Tuning a nanobody against a Flavobacteriales plasmid stabilization protein

A tyrosine stands out at this site as the only aromatic residue contributed by the helices. The target is a plasmid stabilization protein from Flavobacteriales, possibly just one domain of it, and the binder is a 125-residue nanobody. The structures and the effect of each sequence change are inferred by computation, not measured.

Target sequence: MGYKLQISEAADSDITHAIAYYEHIRKGLSIDFELCLEEGYADILRTPLGYQYRYEEVRVKFIRRFPFGIHYLVEGTDIYVLSVFHTSQNPKKWTNRLSSE

Starting nanobody: QVQLVESGGGSVQAGGSLRLSCAASGQAVSRIPVGWFRQAPGKEREGVAALKESLGIIYYADSVKGRFTVSLDNAKNTVYLQMNSLKPEDTALYYCAAVKSLPTRFRSPENYAYWGQGTQVTVSA

Co-folded model of the target and the binder:
């Protein structure tokens, strides 16, 4: 039975803000972010139970190159992406943009 | 070039169901992300549901989650939006759209390059 990955409205909003941030820094950087994010989704779909819990039943897959984690739940064959958050170890100057979602 | 034609709109009472179809030509719908949008009078166009079938990725807006289901039929090159438990708030012109490039955002209309003409859905109380 194949898994389906469902992106929540909150996670879609998280991604939108990250893309805007990287596009502002350098044109085209947001495309690199999107490629790494899509790679992260593919990794989750391949091994949905292979990544560690961080809290409750939420699992986190950290994407390549960018300081972001995909936070998700697995219920049966459904994968629910709850958020795409900047890592807590990166500059705190970022937090107001992420928290205002 | 991708052409998209919506059908299946109509009038229904609250609690009813409708199935919208988006027939595509020019590219296989299994190879490109396809999204459903809606626009009520005086409102901005909002993303409702989307499917990137090649990876098994789905998006639903919070307002429709659990009531709407997006799916596709490869043989007919058609994407469906099954709308159950319809509410008057779902009244809108519904559009099918296909992506321009590599989207990881599904609800933003700027990411979609190809659009259908729209099909009207009206839900009476």
């Amino acid at each position: 039975m194949g898994y389906k990955l469902q992106i929540s409205e909150a996670a879609d909003s998280d991604i939108t803000h990250a893309i805007a941030y990287y596009e502002h820094i350098r044109k085209g950087l947001s495309i690199d972010f999107e490629l790494c994010l899509e790679e992260g989704y593919a990794d989750i779909l391949r091994t949905p139970l292979g990544y560690q819990y961080r809290y409750e039943e939420v699992r986190v897959k950290f994407i390549r190159r960018f300081p972001f984690g995909i936070h998700y739940l697995v219920e049966g064959t459904d994968i629910y992406v709850l958020s795409v958050f900047h890592t807590s170890q990166n500059p705190k100057k970022w937090t107001n943009r992420l928290s205002s979602e | 070039q991708v052409q998209l034609v919506e059908s299946g709109g109509g009038s229904v009472q609250a609690g009813g169901s409708l199935r919208l179809s988006c027939a595509a030509s020019g590219q296989a719908v299994s190879r490109i992300p396809v999204g459903w949008f809606r626009q009520a009078p005086g409102k901005e166009r909002e993303g409702v549901a989307a499917l990137k079938e090649s990876l098994g990725i789905i998006y639903y807006a919070d307002s429709v989650k659990g009531r709407f289901t997006v799916s596709l039929d490869n043989a007919k090159n058609t994407v469906y939006l099954q709308m159950n438990s319809l509410k008057p708030e779902d009244t809108a012109l519904y559009y099918c759209a296909a992506v321009k490039s590599l989207p990881t955002r599904f609800r933003s209309p700027e990411n979609y390059a190809y659009w259908g003409q729209g099909t009207q859905v009206t839900v009476s109380a």

Numbering is sequential along each chain, with no antibody scheme. The nanobody's CDR2 runs along the target strand K4 to I7, pairing backbone to backbone, and reaches that tyrosine, Y41. CDR3 lies against helical residues including D12, T16, I19 and E34. Below, mutated residues always belong to the binder and the residues they touch to the target. Each trial builds on the baseline, the best design so far.

Trial 1 is L102→F + R107→W in CDR3. L102 rests against L35, and R107 forms salt bridges with E9 and D12. Swap in these aromatics and the nanobody ends up a much weaker binder in the prediction. No reliable pose emerges. The extra bulk may be hard to accommodate, but either mutation could be responsible.

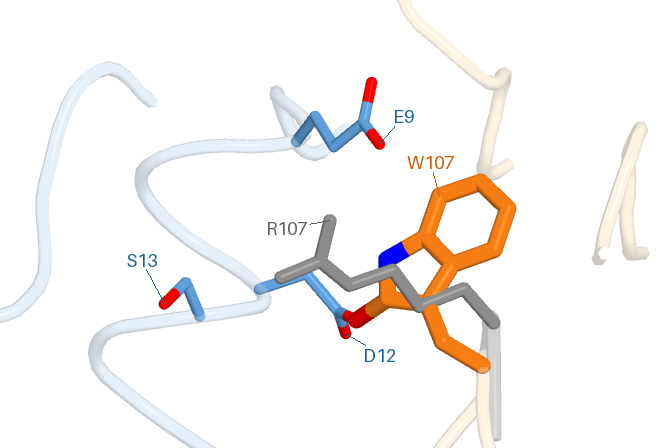
R107→W near target E9, D12 and S13, with the old side chain gray, the new one orange and target residues blue. Here and below, any dashes link polar atoms that lie close in one sampled model; the text goes by what most predictions agree on, which may be fewer bonds.

Trial 2 tries I58→L + F106→L. I58 touches K4 and makes backbone hydrogen bonds with L5 and I7, while F106 sits against I7 and hydrogen bonds to D12 through backbone. This variant is expected to bind far less tightly than the baseline. Its placement is uncertain. Both positions stay hydrophobic, so shape may matter: leucine has neither isoleucine's strand-friendly beta branch nor phenylalanine's flat ring.

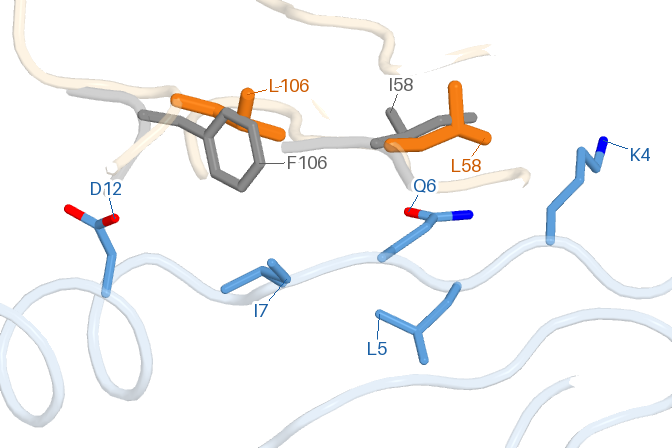
I58→L + F106→L with target K4, L5, Q6, I7 and D12.

Trial 3 pairs I58→V + R107→A, changing the residue on the K4 strand and the arginine that bridges to E9 and D12. Predicted binding is better than the baseline's. V58 keeps the backbone pairing and touches Q6 as well as K4, and A107 makes a backbone hydrogen bond to D12. Valine retains the beta branch, which plausibly suits a strand, and the arginine's salt bridges appear dispensable. Both mutations carry forward, with the credit undivided.

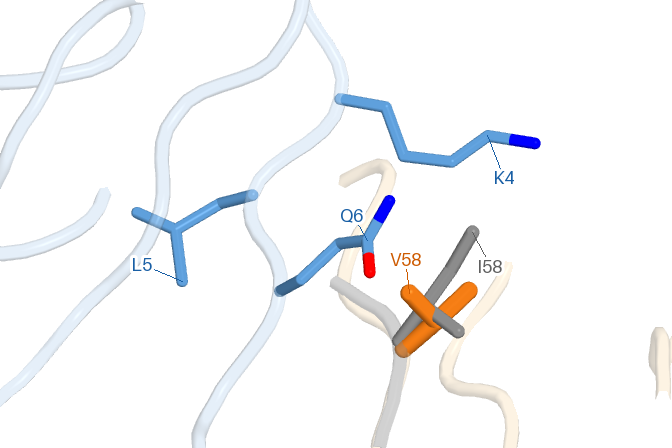
I58→V beside target K4, L5 and Q6.

Trial 4 makes L55→S + S101→G. L55 leans on E38, and S101 has no consistent target contact. Modelled binding by this variant surpasses that of the baseline. S55 only grazes E38 and L45, and G101 stays uninvolved. Removing a greasy side chain from beside a carboxylate may help, as might a more flexible CDR3, though the contacts show no obvious gain. This becomes the baseline.

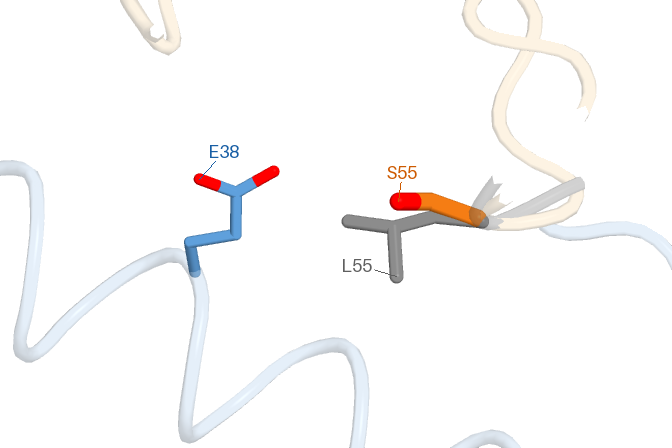
L55→S next to target E38.

Trial 5 is G56→Y + Y59→R in CDR2. G56 pairs its backbone with L5, and Y59 lies across S8, E9 and D12. With these swapped in, the predicted result is a far weaker binder. Y56 keeps the backbone bond and reaches L45, while R59 touches E9 and forms a salt bridge with D12. That looks attractive, but a charge pair may be a poor substitute for the ring's broad contact, or tyrosine may be too large at 56.

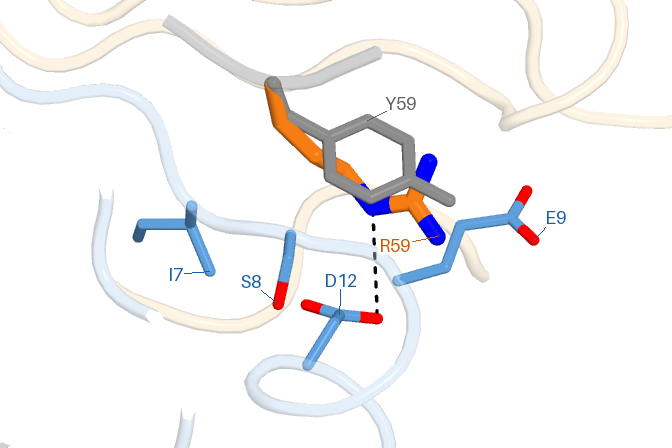
Y59→R among target I7, S8, E9 and D12.

Trial 6 introduces L102→E + F106→G. In the current baseline L102 just brushes E34 and E38, and F106 still covers I7. The variant is predicted to bind much less tightly, and it has no dependable pose. Glutamate would put a negative charge near two others, and glycine would strip the cover from I7. Either could account for the drop.

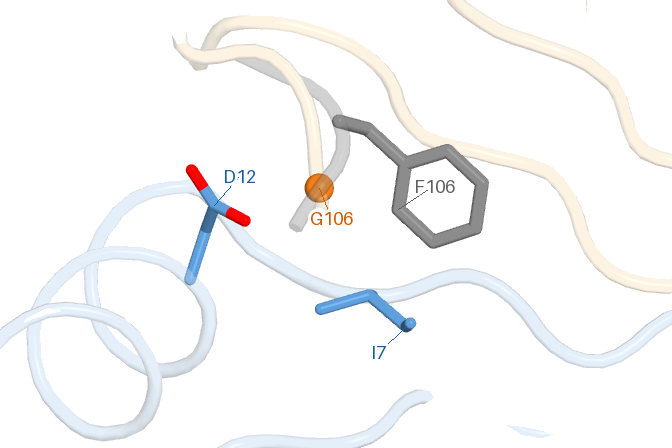
F106→G with target I7 and D12.

Trial 7 tests I57→W + Y59→I. I57 nestles against L5, I7 and Y41, and Y59 spans S8, E9 and D12. The computed binding is far worse than the baseline's. W57 keeps all three partners and adds a hydrogen bond to E38, while I59 touches I7 and D12. Over in CDR3, however, T104 loses a hydrogen bond to E34 and its contact with L37, and R105 loses I19. Changes in one loop seem to unseat the other, perhaps through the indole's bulk.

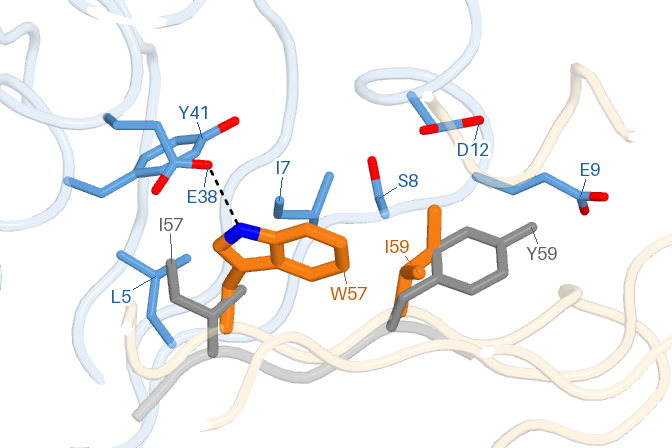
I57→W + Y59→I with target L5, I7, E9, D12, E38 and Y41.

Trial 8 brings F106→P + A107→L. F106 contacts I7 and D12, and A107 only lightly touches D12 in this baseline. Predicted binding trails the baseline by a wide margin, and the complex cannot be placed with confidence. Proline removes both the aromatic ring and the backbone NH, which could disturb the approach to D12. Leucine is also an unlikely partner for an aspartate.

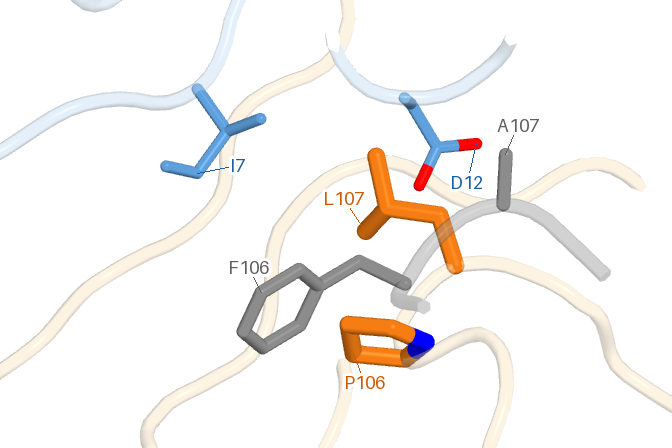
F106→P + A107→L near target I7 and D12.

Trial 9 combines Y59→E + P103→G, replacing the ring over S8, E9 and D12 and a proline that skims E34. Make these swaps and the nanobody is expected to be a much weaker binder. No trustworthy pose results. A carboxylate facing E9 and D12 would probably be repelled, and glycine may loosen CDR3 too.

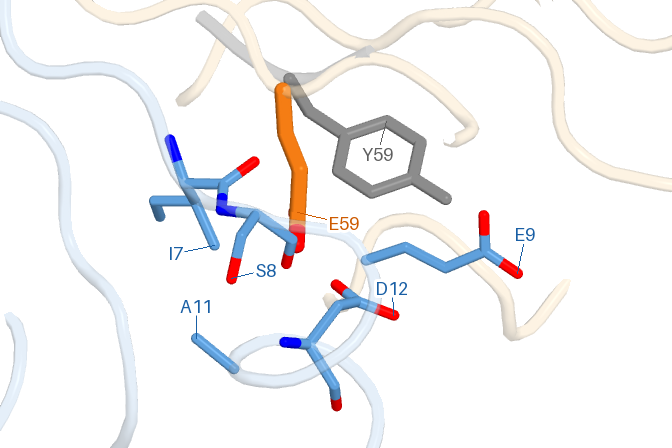
Y59→E laid onto the earlier design's pose, near target I7, S8, E9 and D12.

Trial 10 is S55→M + G101→P. S55 grazes E38 and L45, and G101 makes no steady contact. This variant may well bind less tightly than the baseline, going by the prediction. M55 rests on E38 and A42, while P101 stays off the target. The pair undoes the direction of trial 4, restoring hydrophobic bulk at 55 and restricting the backbone at 101, and either might be the cost.

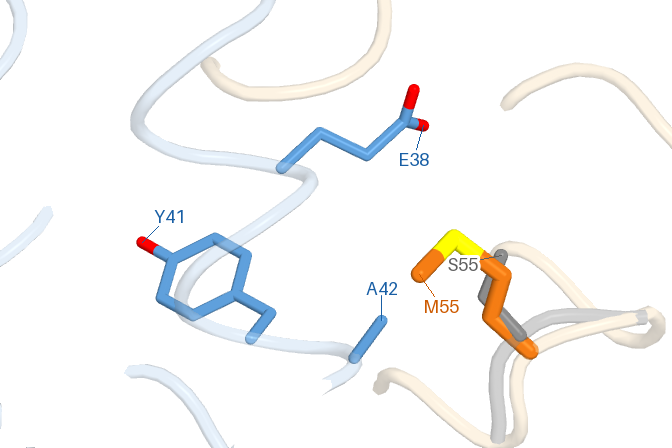
S55→M beside target E38, Y41 and A42.

Trial 11 applies L102→Y + S108→D. L102 brushes E34 and E38, and S108 is marginally in touch with T16. Modelled binding comes out worse than the baseline's. Y102 lies against E34, L35 and E38 and hydrogen bonds to E38, D108 has no lasting contact, and the binder's Y59 picks up I7. The added contacts do not explain the decline, though an aspartate may be unwelcome near this acidic surface.

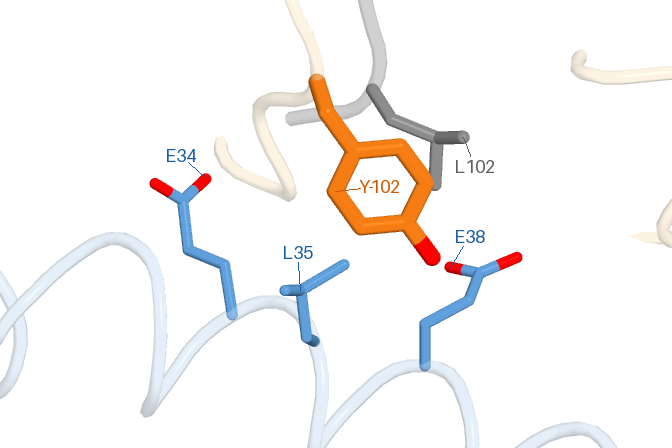
L102→Y with target E34, L35 and E38.

Trial 12 makes K52→H + Y59→N. K52 forms a salt bridge with E38, and Y59 covers S8, E9 and D12. Binding by this variant is predicted to fall far behind the baseline, with no convincing pose. Histidine is shorter than lysine and mostly neutral, so it probably cannot keep the bridge, and asparagine offers much less surface than tyrosine.

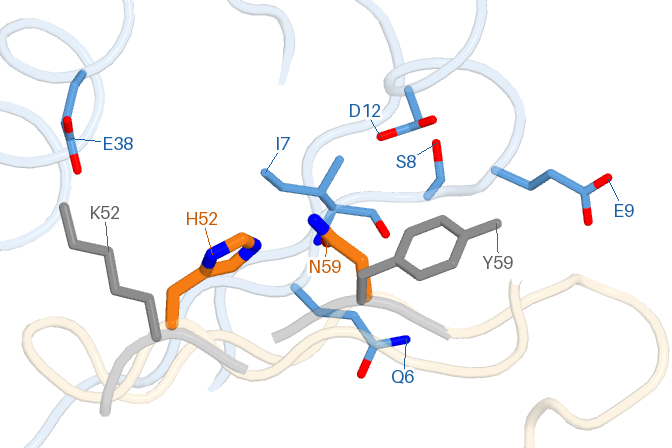
K52→H + Y59→N laid onto the earlier design's pose, near target S8, E9, D12 and E38.

Trial 13 tries V58→P + S108→Y. V58 touches K4 and Q6 and pairs with the L5 and I7 backbone, while S108 skims T16. These swaps leave a far weaker predicted binder, whose position is unresolved. Proline has no backbone NH to donate and fits strands badly, so broken pairing is the natural suspect, although the tyrosine may contribute.

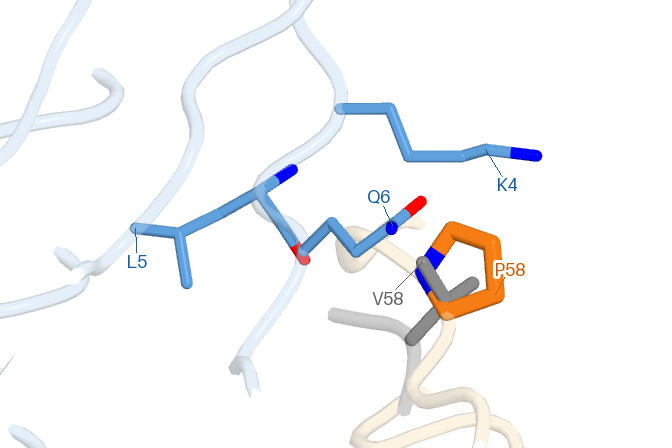
V58→P laid onto the earlier design's pose, beside target K4, L5 and Q6.

Trial 14 pairs Y59→H + T104→D. Y59 sits over S8, E9 and D12, and T104 hydrogen bonds to E34 through both backbone and side chain while touching L37. The variant is expected to bind much less tightly than the baseline, and no firm pose appears. Aspartate would replace a hydrogen bond donor with a like charge beside E34. That confounds the question of whether a smaller ring can serve at 59.

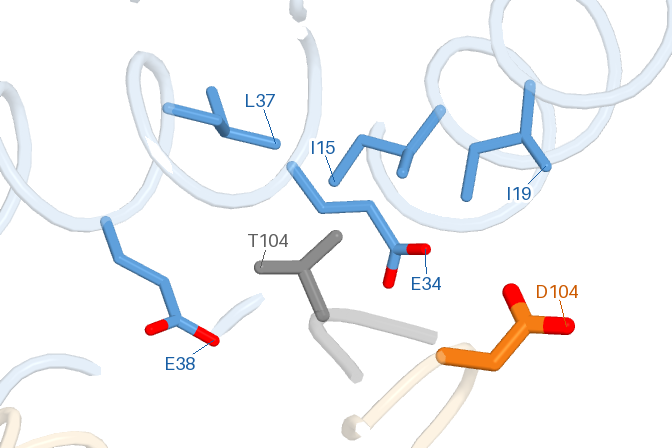
T104→D among target I19, E34, L37 and E38.

Trial 15 is Y59→L + R105→K. Y59 again gives up its place over S8, E9 and D12, and R105 lies along T16 and I19. Computed binding is far worse than the baseline's, with no reliable docking arrangement. Lysine keeps the charge, but R105 seems to serve as a packing surface, which lysine may not reproduce. Losing the tyrosine could also be enough.

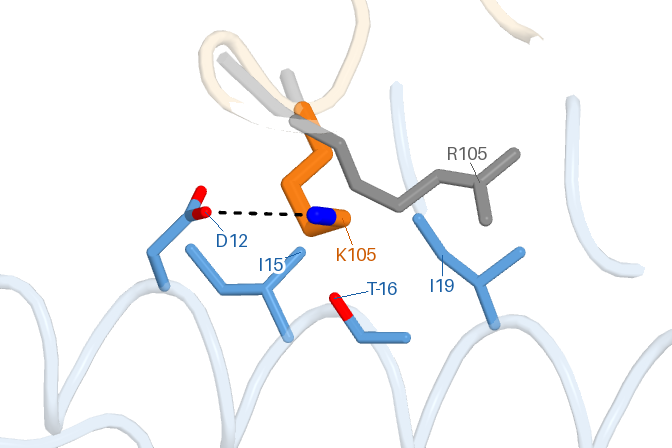
R105→K near target D12, I15, T16 and I19.

Trial 16 tests L102→Y + S108→T, at the light contacts with E34 and E38 and with T16. Predicted binding trails that of the baseline. Y102 now touches I31, and T108 brushes T16 just as serine does. Since trial 11 also declines with Y102, and places it differently, the ring may lack a settled seat here.

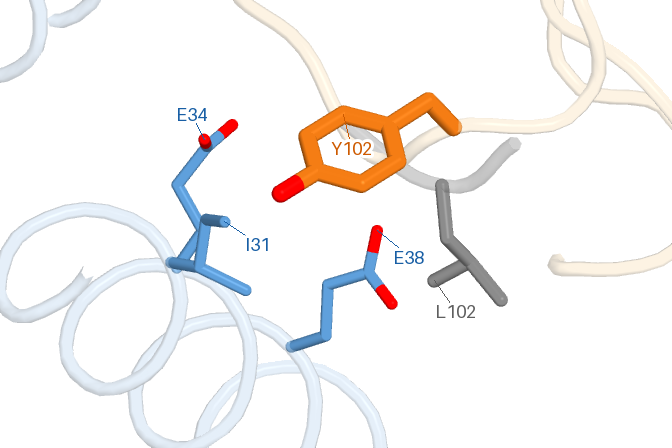
L102→Y with target I31, E34 and E38.

Trial 17 introduces I57→V + F106→L. I57 contacts L5, I7 and Y41, and F106 contacts I7 and D12. Swap these in and the modelled binder is much weaker. V57 keeps L5 and I7 but no longer reaches Y41, while L106 loses I7 and only skims D12. Trimming both side chains probably leaves this hydrophobic patch underfilled.

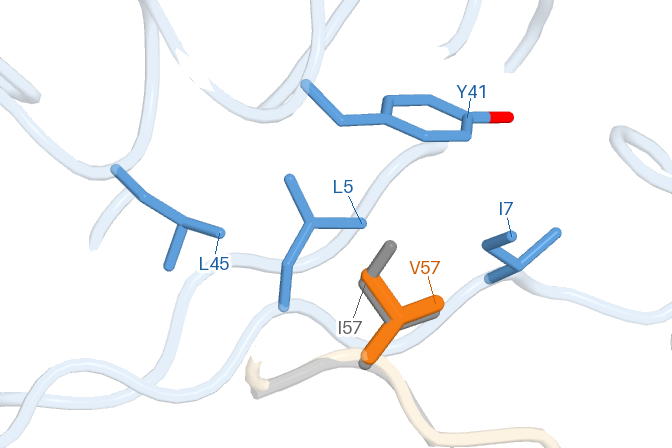
I57→V beside target L5, I7, Y41 and L45.

Trial 18 makes G56→S + P103→S. G56 pairs its backbone with L5, and P103 skims E34. This variant is predicted to bind far more tightly than the baseline. S56 keeps the backbone bond and adds contact with L45, S103 brushes E34 and E38, and the binder's Y59 gains I7. Serine may fill a small gap at 56 without tyrosine's bulk, and dropping the proline may let CDR3 settle. Neither is tested separately, and both carry forward.

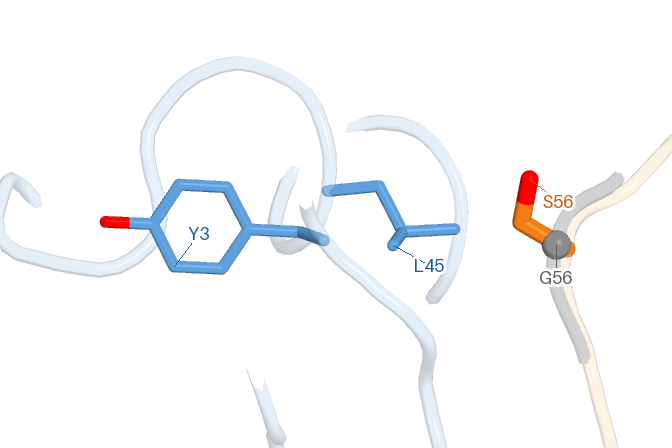
G56→S near target Y3 and L45.

Trial 19 is A107→R + S108→P. A107 makes a backbone hydrogen bond to D12, and S108 grazes T16. Predicted binding is worse than the baseline's. R107 keeps that bond, leans on E9 and D12 and regains a salt bridge to E9, while P108 brushes D12 and T16. Elsewhere in the binder, R105 gains I15 but Y59 loses I7. The bridge may not repay the cost of ordering a long side chain, or proline may distort the loop.

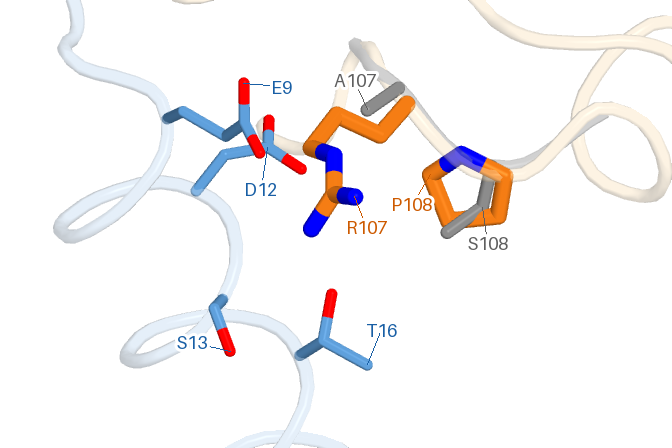
A107→R + S108→P with target E9, D12, S13 and T16.

The best design overall comes from trial 18 and carries L55→S + G56→S + I58→V + S101→G + P103→S + R107→A. It is predicted to bind far better than the start, with a confidently modelled interface.

Final nanobody: QVQLVESGGGSVQAGGSLRLSCAASGQAVSRIPVGWFRQAPGKEREGVAALKESSSIVYYADSVKGRFTVSLDNAKNTVYLQMNSLKPEDTALYYCAAVKGLSTRFASPENYAYWGQGTQVTVSA

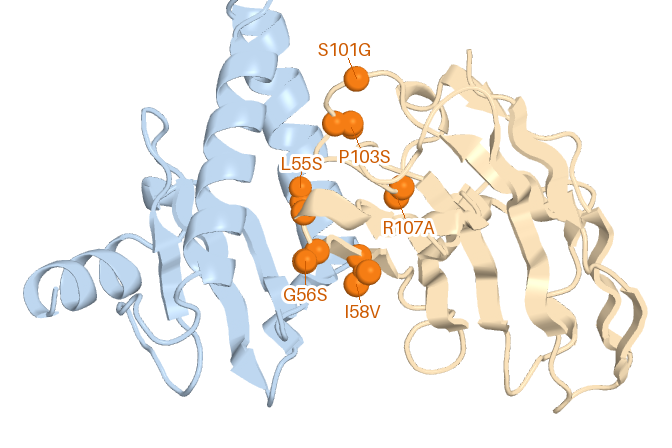
The whole final complex, with the target pale blue, the binder pale orange and side chains that differ from the start as orange spheres.

So what does this target want? Every mutation comes paired, so single positions remain inferences. The predictions favor a CDR2 that pairs with the target's L5 and I7 backbone, with a small serine at 56 and a beta-branched valine at 58. They favor medium hydrophobic bulk at I57, reaching Y41, and aromatic rings at Y59 and F106 against the target's I7 to D12 stretch. Every variant replacing either ring fares far worse.

On the helices, they favor keeping the binder's K52 bridged to E38, T104 hydrogen bonded to E34, R105 along T16 and I19, and leucine at 102. Small residues appear to suit 55, 101, 103, 107 and 108. The things to avoid are new carboxylates facing the target's acidic residues, proline in the paired strand or at 106, and extra bulk at the edges. An added salt bridge or hydrogen bond is no guarantee of better predicted binding here, and the gains come with modest side chains around a preserved core.